Substitutions in a minibinder against a Pleocyemata Ku70/Ku80 domain protein

Target sequence: MPPRAKPGEGIVVVLDVGPGVRAGTDTTFFAQSKKCLINILQRKMYAEKCRDMVGLVLCGSNETDNALATDNQYRNIKLLQPPLTVTWDIINRVENISGGRESGDWLDALVVAMDLLHDPDGIRFSNKRIILMTDFSGEFSDDQTTQIIAGLKNHEIELSVM

Starting binder sequence: SQPLIDEAERRLRARLAEMVGDDEVQQRQADNRARAARFLAQQLAAIGEPEKILDLADAMIDFFAQIIGDSGNYTFFVTIDFRKAN

Modelled complex:
């Protein structure tokens, strides 16, 4: 019998956790980003019949832990969770995220996020979105700009910047 | 599209320079932010919405002013929908 339920949206959040977003003498950009992300996750968890899947990529983590990493590339980017339905587990993990000591390249993080949304048959996700949460203070390499644009177009990804 | 992208970056660099003074760290962050704005402007051009580029630049200037001013609030939000690509 064929499945009748439609897949939800595939979402990867890129959360900047580097020293730049933790600067300041009041509520930091990092603290606000975590609060915003927790609100998004809570709304999806409580929504009836929500089939959306949310992944989380940390940009500026102390660890380098992602499928694209080499000795020289995709450093300080950590895949915390691939796209999965939202439960309390990821909300608790977000609350406990500690910031990193070094900046991550947010364009590298976008590429990691695009890779996580790979869906050649169009059966996992009804729509694809990356939510980028950064204050853009960090260093990044723009030598892949053309390839990143092409990738976003080819995979029909909606890029949201908060 | 290229003249709009260049103007957006120019506006943002000029406004950020007014905000950051002589602090070398803040100057480097401002350069990174201007380069990021250029990237996002290029994305708008790529999806056939170049008319939004200058509005993006103005919104990013306000966003960075809130961050540099240590306000504890940010109001920036932009969505670039690549399903609309030409």
């Amino acid at each position: 019998m064929p499945p009748r339920a439609k897949p939800g949206e595939g979402i990867v959040v890129v959360l900047d956790v580097g020293p730049g977003v933790r600067a300041g003498t009041d509520t930091t950009f990092f603290a606000q980003s975590k609060k915003c992300l927790i609100n998004i996750l809570q709304r999806k968890m409580y929504a009836e019949k929500c089939r959306d899947m949310v992944g989380l990529v940390l940009c500026g983590s102390n660890e380098t832990d992602n499928a694209l990493a080499t000795d020289n590339q995709y450093r300080n980017i950590k895949l915390l969770q691939p796209p999965l339905t939202v439960t309390w587990d990821i909300i608790n993990r977000v609350e406990n995220i500690s910031g990193g000591r070094e900046s991550g390249d947010w364009l590298d993080a976008l590429v990691v996020a695009m890779d996580l949304l790979h869906d050649p048959d169009g059966i996992r996700f009804s729509n694809k979105r990356i939510i980028l949460m950064t204050d853009f203070s960090g260093e990044f390499s723009d030598d892949q700009t053309t390839q990143i644009i092409a990738g976003l177009k080819n995979h029909e990804i909606e890029l949201s910047v908060m | 599209s290229q003249p709009l992208i260049d103007e957006a970056e120019r506006r943002l660099r000029a406004r950020l320079a007014e905000m950051v003074g002589d602090d070398e760290v803040q100057q480097r962050q401002a350069d990174n932010r201007a380069r990021a704005a250029r990237f996002l402007a290029q994305q708008l051009a790529a999806i056939g919405e170049p008319e939004k580029i200058l509005d993006l630049a103005d919104a990013m200037i306000d966003f960075f002013a809130q961050i540099i001013g240590d306000s504890g609030n940010y109001t920036f939000f932009v969505t670039i929908d690549f399903r609309k690509a030409n």

The target is a Ku70/Ku80 N-terminal alpha/beta domain-containing protein from Pleocyemata, possibly a single domain of it, and the binder has 86 residues. All structures and outcomes here are computed predictions that have not been tested experimentally.

In the starting complex, binder helix 2 runs along the target loop from D135 to D142 and continues over a largely hydrophobic surface that includes target W106, L107, I148 and I149. Binder helix 3 meets target F29, D135 and F136, and the binder's single strand pairs with the target strand around L159 and V161. Each variant is built on, and compared with, the current lead, which is initially the starting design.

1. The predicted effect of F77H on binding is neutral. In the loop before the binder strand, phenylalanine lies against target S160 and M162, whereas the more polar histidine keeps only M162. Binder R83 also loses its salt bridge to target E158. Neither lost contact appears essential, and the starting design remains the current lead.

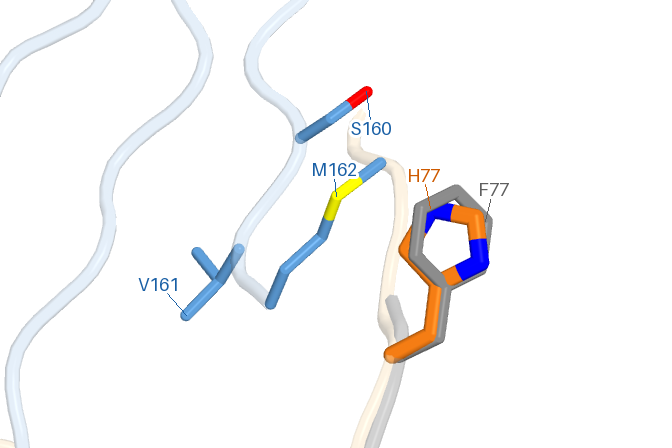
F77H beside target S160, V161 and M162, with the old side chain in gray, the new one in orange and target residues in blue. In every panel, a dashed line is a polar contact in that particular model; the text goes by what most predictions agree on, which may be fewer bonds.

2. The A46S form of the binder is predicted to grip the target more tightly, and it becomes the current lead. In helix 2, the alanine backbone hydrogen-bonds to target K153, which the serine only grazes. Elsewhere, binder Y74 gains contact with target T28 and binder F82 with target L159, while binder F63 leaves target F136. The local contacts do not explain the gain, which may reflect a small shift in how the binder sits.

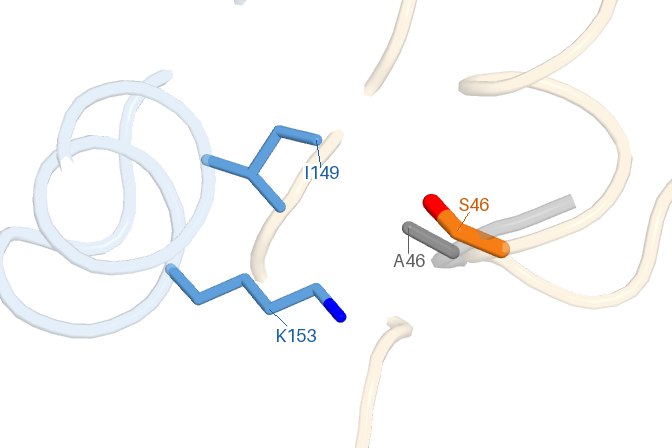
A46S with target I149 and K153.

3. Once R33Q is introduced, the modelled interaction keeps about the same strength. This helix 2 arginine forms a salt bridge with target D135, hydrogen-bonds to its backbone and rests against target F136 and S137. Glutamine gives up the salt bridge but retains the rest and adds a main-chain hydrogen bond to target F136. A neutral hydrogen-bond donor therefore seems sufficient. The current lead is unchanged.

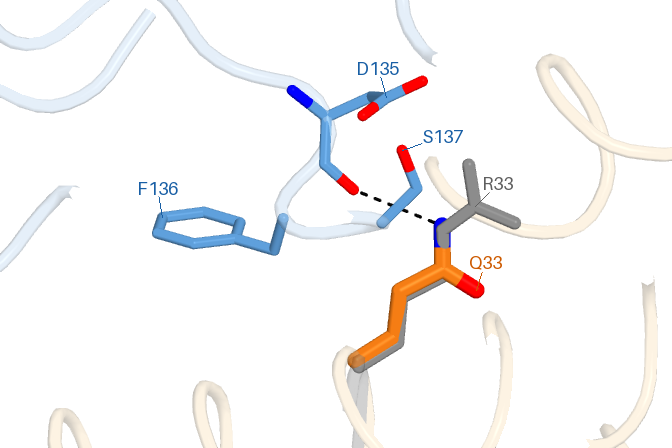
R33Q with target D135, F136 and S137.

4. For V78Y, the prediction is essentially no change in binding, and the substitution is not kept. Valine in the binder strand both touches target V161 and pairs with it through the backbone. Tyrosine loses the side-chain contact but preserves the pairing, which suggests that the main chain does most of the work at this position.

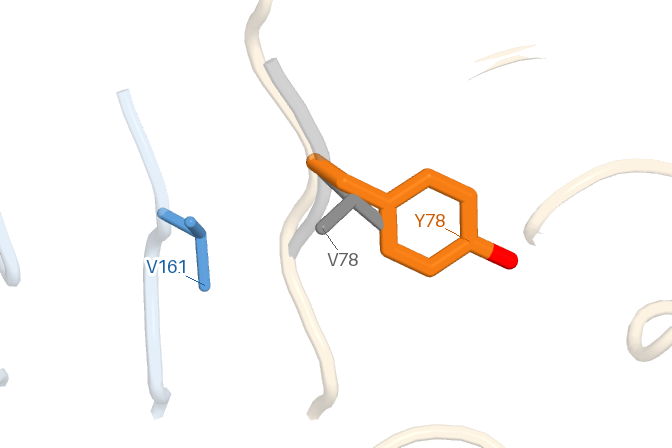
V78Y with target V161.

5. The R33L binder is expected to hold the target far less tightly, and it is discarded. Leucine still touches target F136 but loses the salt bridge, the hydrogen bond to the target D135 backbone and the contact with target S137. Nearby in helix 2, binder R28 loses contact with target E139, and binder Q29 and N32 with target S137. Since glutamine is tolerated, the likely cause is the missing side-chain hydrogen bond rather than the missing charge.

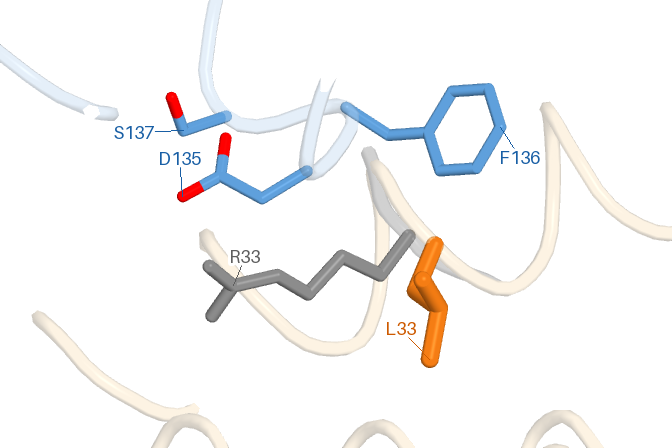
R33L with target D135, F136 and S137.

6. With F76P in place, the computed interaction is about as strong as before. This binder loop residue exchanges its contact with target V161 for one with M162, and neighbouring binder F77 gains a backbone hydrogen bond to target V161. The loop seems able to accommodate a rigid proline and do without the aromatic ring. The current lead stands.

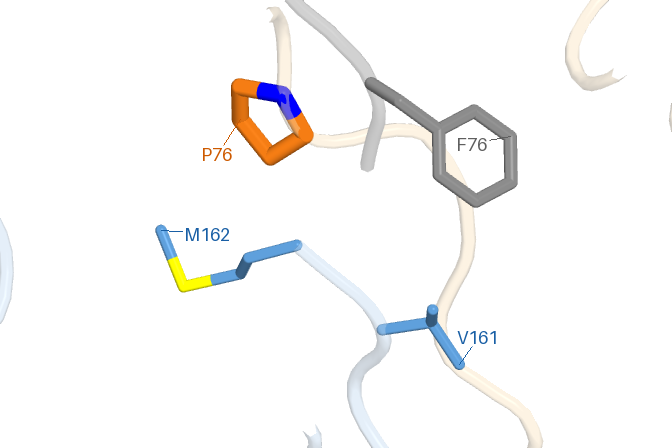
F76P with target V161 and M162.

7. The predicted result of I80V is a loss in binding, so the isoleucine stays. Both residues make the same backbone hydrogen bond from the binder strand to target L159. Farther away, binder D70 and Y74 lose hydrogen bonds to the backbone of target T25 and T27, respectively, although binder F39 and L40 gain hydrophobic contacts. The extra methyl group of isoleucine may help seat the strand, but its own contacts offer no explanation.

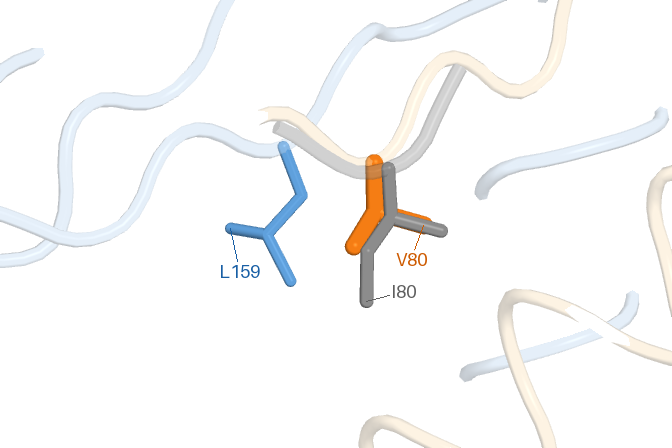
I80V with target L159.

8. The K52A variant is modelled to grip the target less tightly and is set aside. Neither lysine nor alanine at this helix 3 position makes a sustained contact with the target. Binder D70 loses touch with target G24 and binder F82 with target L159, while binder F63 regains target F136. Any effect is presumably indirect, perhaps through the binder's fold or overall charge.

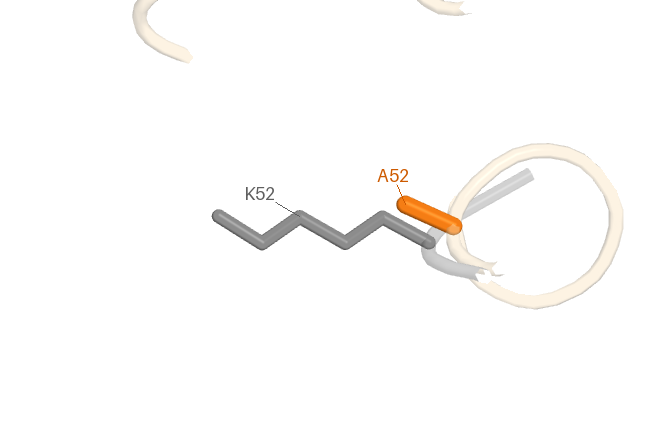
K52A, with no target residue close enough to be drawn.

9. Once D81E is introduced, the predicted interaction persists at much the same strength. In the binder strand, aspartate sits near target E158, another negative charge, whereas the longer glutamate forms a salt bridge with target R129. That looks favorable, but binder Q43, D70 and Y74 lose contacts with target I149, G24 and T27, respectively, which may offset it. The substitution is not carried forward.

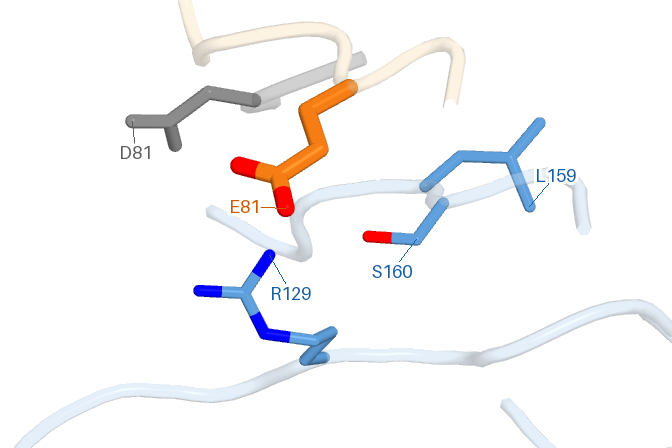
D81E with target R129, L159 and S160, the old binder laid onto the new pose.

10. For N32H, computed binding is level with the current lead, which is retained. This helix 2 asparagine lies along target S137, G138 and E139 and hydrogen-bonds to the backbone of S137 and G138. Histidine preserves these interactions and adds hydrogen bonds to target E139, while binder R28 loses its close packing with that glutamate. Either polar side chain appears to suit the exposed backbone of this target loop.

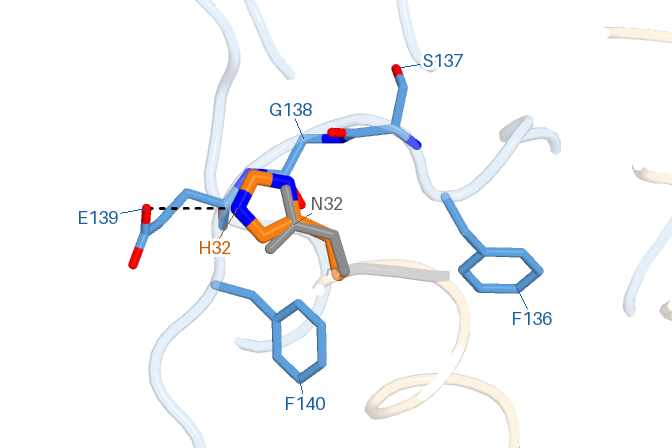
N32H with target F136, S137, G138, E139 and F140.

11. The R35Q form is predicted to hold the target less tightly and is not adopted. From helix 2, arginine lies against target F140, hydrogen-bonds to its backbone and forms a salt bridge with target D142. Glutamine keeps only the packing, and binder N32 also loses its hydrogen bond to target G138. Unlike position 33, this site seems to need the reach or charge of arginine, though the variant cannot separate the two.

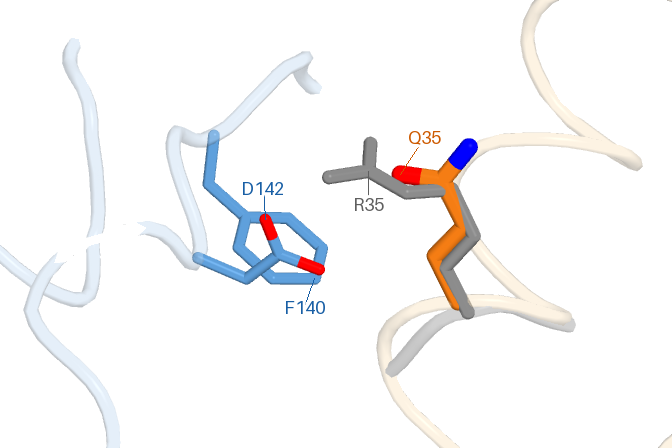
R35Q with target F140 and D142.

12. When Q43G is introduced, the modelled interaction strengthens, and Q43G/A46S becomes the current lead. Glutamine in helix 2 rests against target I149, which glycine scarcely reaches. Along the same helix, binder F39 gains contact with target I148, binder L40 meets target V161, and the backbone of binder S46 hydrogen-bonds to target K153. Removing a polar side chain may let the helix settle onto this hydrophobic surface, despite glycine's usual cost to helix stability. The F39 and L40 contacts also appear with I80V and D81E, however, so they cannot be the whole explanation.

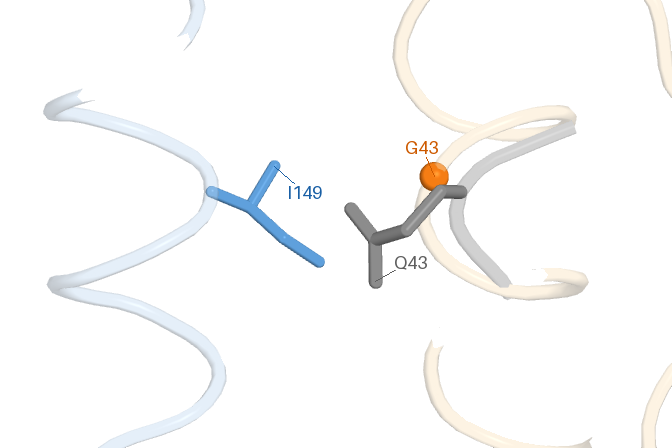
Q43G with target I149.

13. The prediction for S46Q is no appreciable change in binding, and serine is kept. Serine hydrogen-bonds to target K153 through its backbone, while glutamine hydrogen-bonds to it through the side chain and also touches target I149. This end of helix 2 apparently has room for a longer polar residue but gains nothing from the added contact.

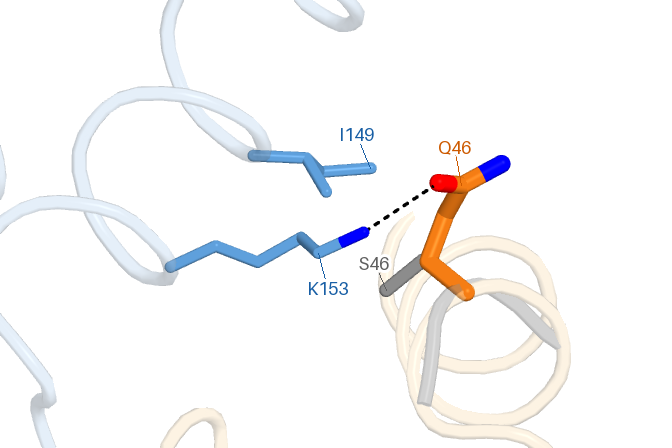
S46Q with target I149 and K153.

14. The N86E binder is expected to grip the target about as tightly as the current lead, which it does not replace. Neither residue at the binder's C terminus has a lasting contact with the target, and the rest of the interface is unaltered. The added negative charge probably has no partner to attract or repel.

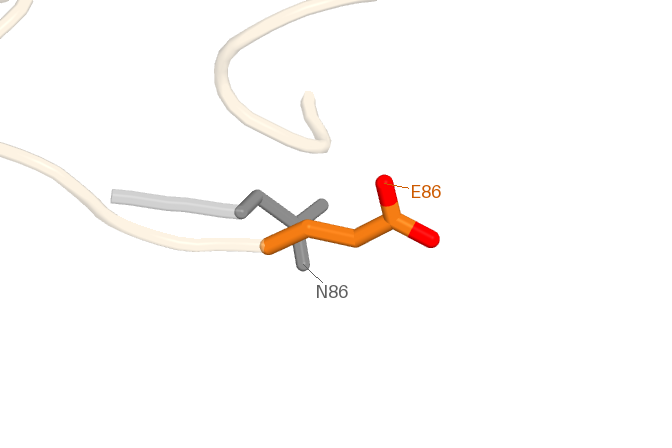
N86E, with no target residue close enough to be drawn.

15. With F77L in place, the computed interaction remains much as it was, and the substitution is dropped. The loop phenylalanine contacts target S160 and M162, whereas leucine only brushes target V161 and M162. Binder T79 gains a packing contact with target E158 as binder R83 loses one. Together with F77H, this suggests that the phenyl ring contributes little.

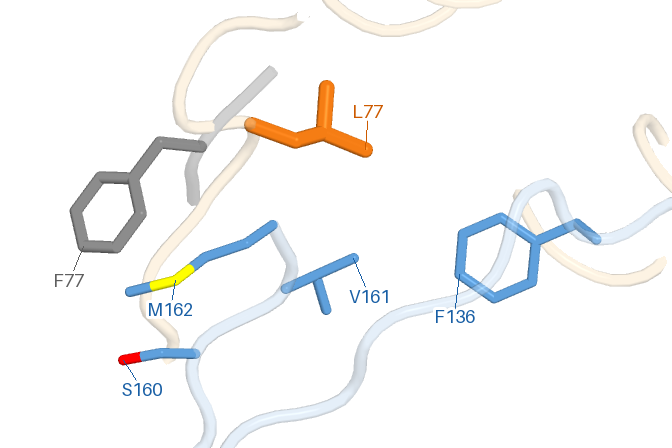
F77L with target F136, S160, V161 and M162.

16. The predicted outcome of F82I is a large loss in binding, and the current lead stands. Just beyond the binder strand, phenylalanine fits against target L152, K153 and L159 and makes a backbone hydrogen bond to target I157. Isoleucine keeps only L159, and its backbone bond moves to that residue, suggesting that the strand pairing has slipped. Binder Y74, F76 and F77 also lose contacts. The smaller, beta-branched side chain probably cannot fill the space that anchors this segment.

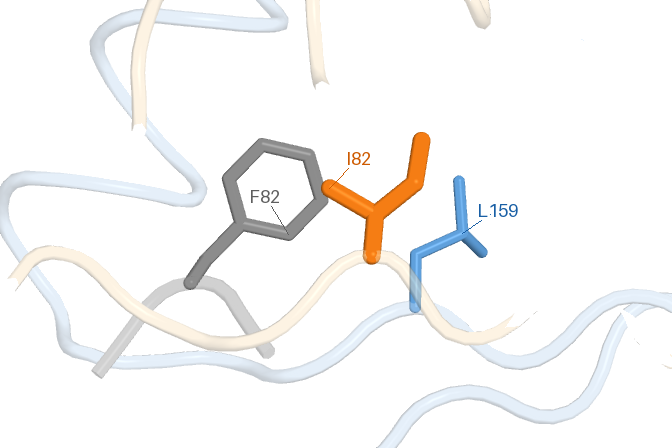
F82I with target L159, the old binder laid onto the new pose.

The best design overall is Q43G/A46S. It is predicted to bind far better than the starting design, and its interface is modelled with confidence.

Final binder sequence: SQPLIDEAERRLRARLAEMVGDDEVQQRQADNRARAARFLAQGLASIGEPEKILDLADAMIDFFAQIIGDSGNYTFFVTIDFRKAN

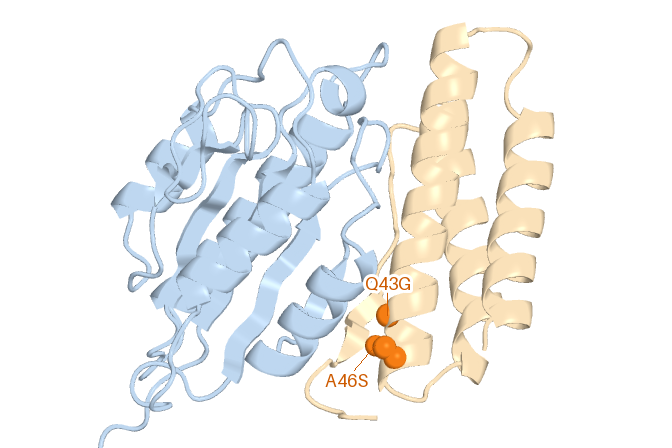
The final complex, with the target in pale blue, the binder in pale orange and the side chains that differ from the start as orange spheres.

Against this target, the predictions favor polar side chains along the loop from target D135 to D142. Binder position 33 calls for a donor to the target D135 backbone, either arginine or glutamine, and leucine is best avoided. Position 35 prefers arginine, which reaches target F140 and D142, while position 32 accepts asparagine or histidine. Farther along helix 2, the models favor glycine over glutamine at 43, opposite target I149, and serine over alanine at 46, near target K153, where glutamine does about as well as serine.

The predictions also favor an intact backbone pairing with the target strand, isoleucine at binder position 80 and, above all in this segment, phenylalanine at 82 against target L152, K153 and L159. Shrinking either side chain is unfavorable, as is replacing binder K52 with alanine, even though it lies outside the interface. Binder positions 76, 77, 78, 81 and 86 tolerate the substitutions tried without a predicted gain. Binder A36, F39, M60, F63 and F64 cover the hydrophobic surface around target W106 and F136, but they were not varied, so their preferences remain open.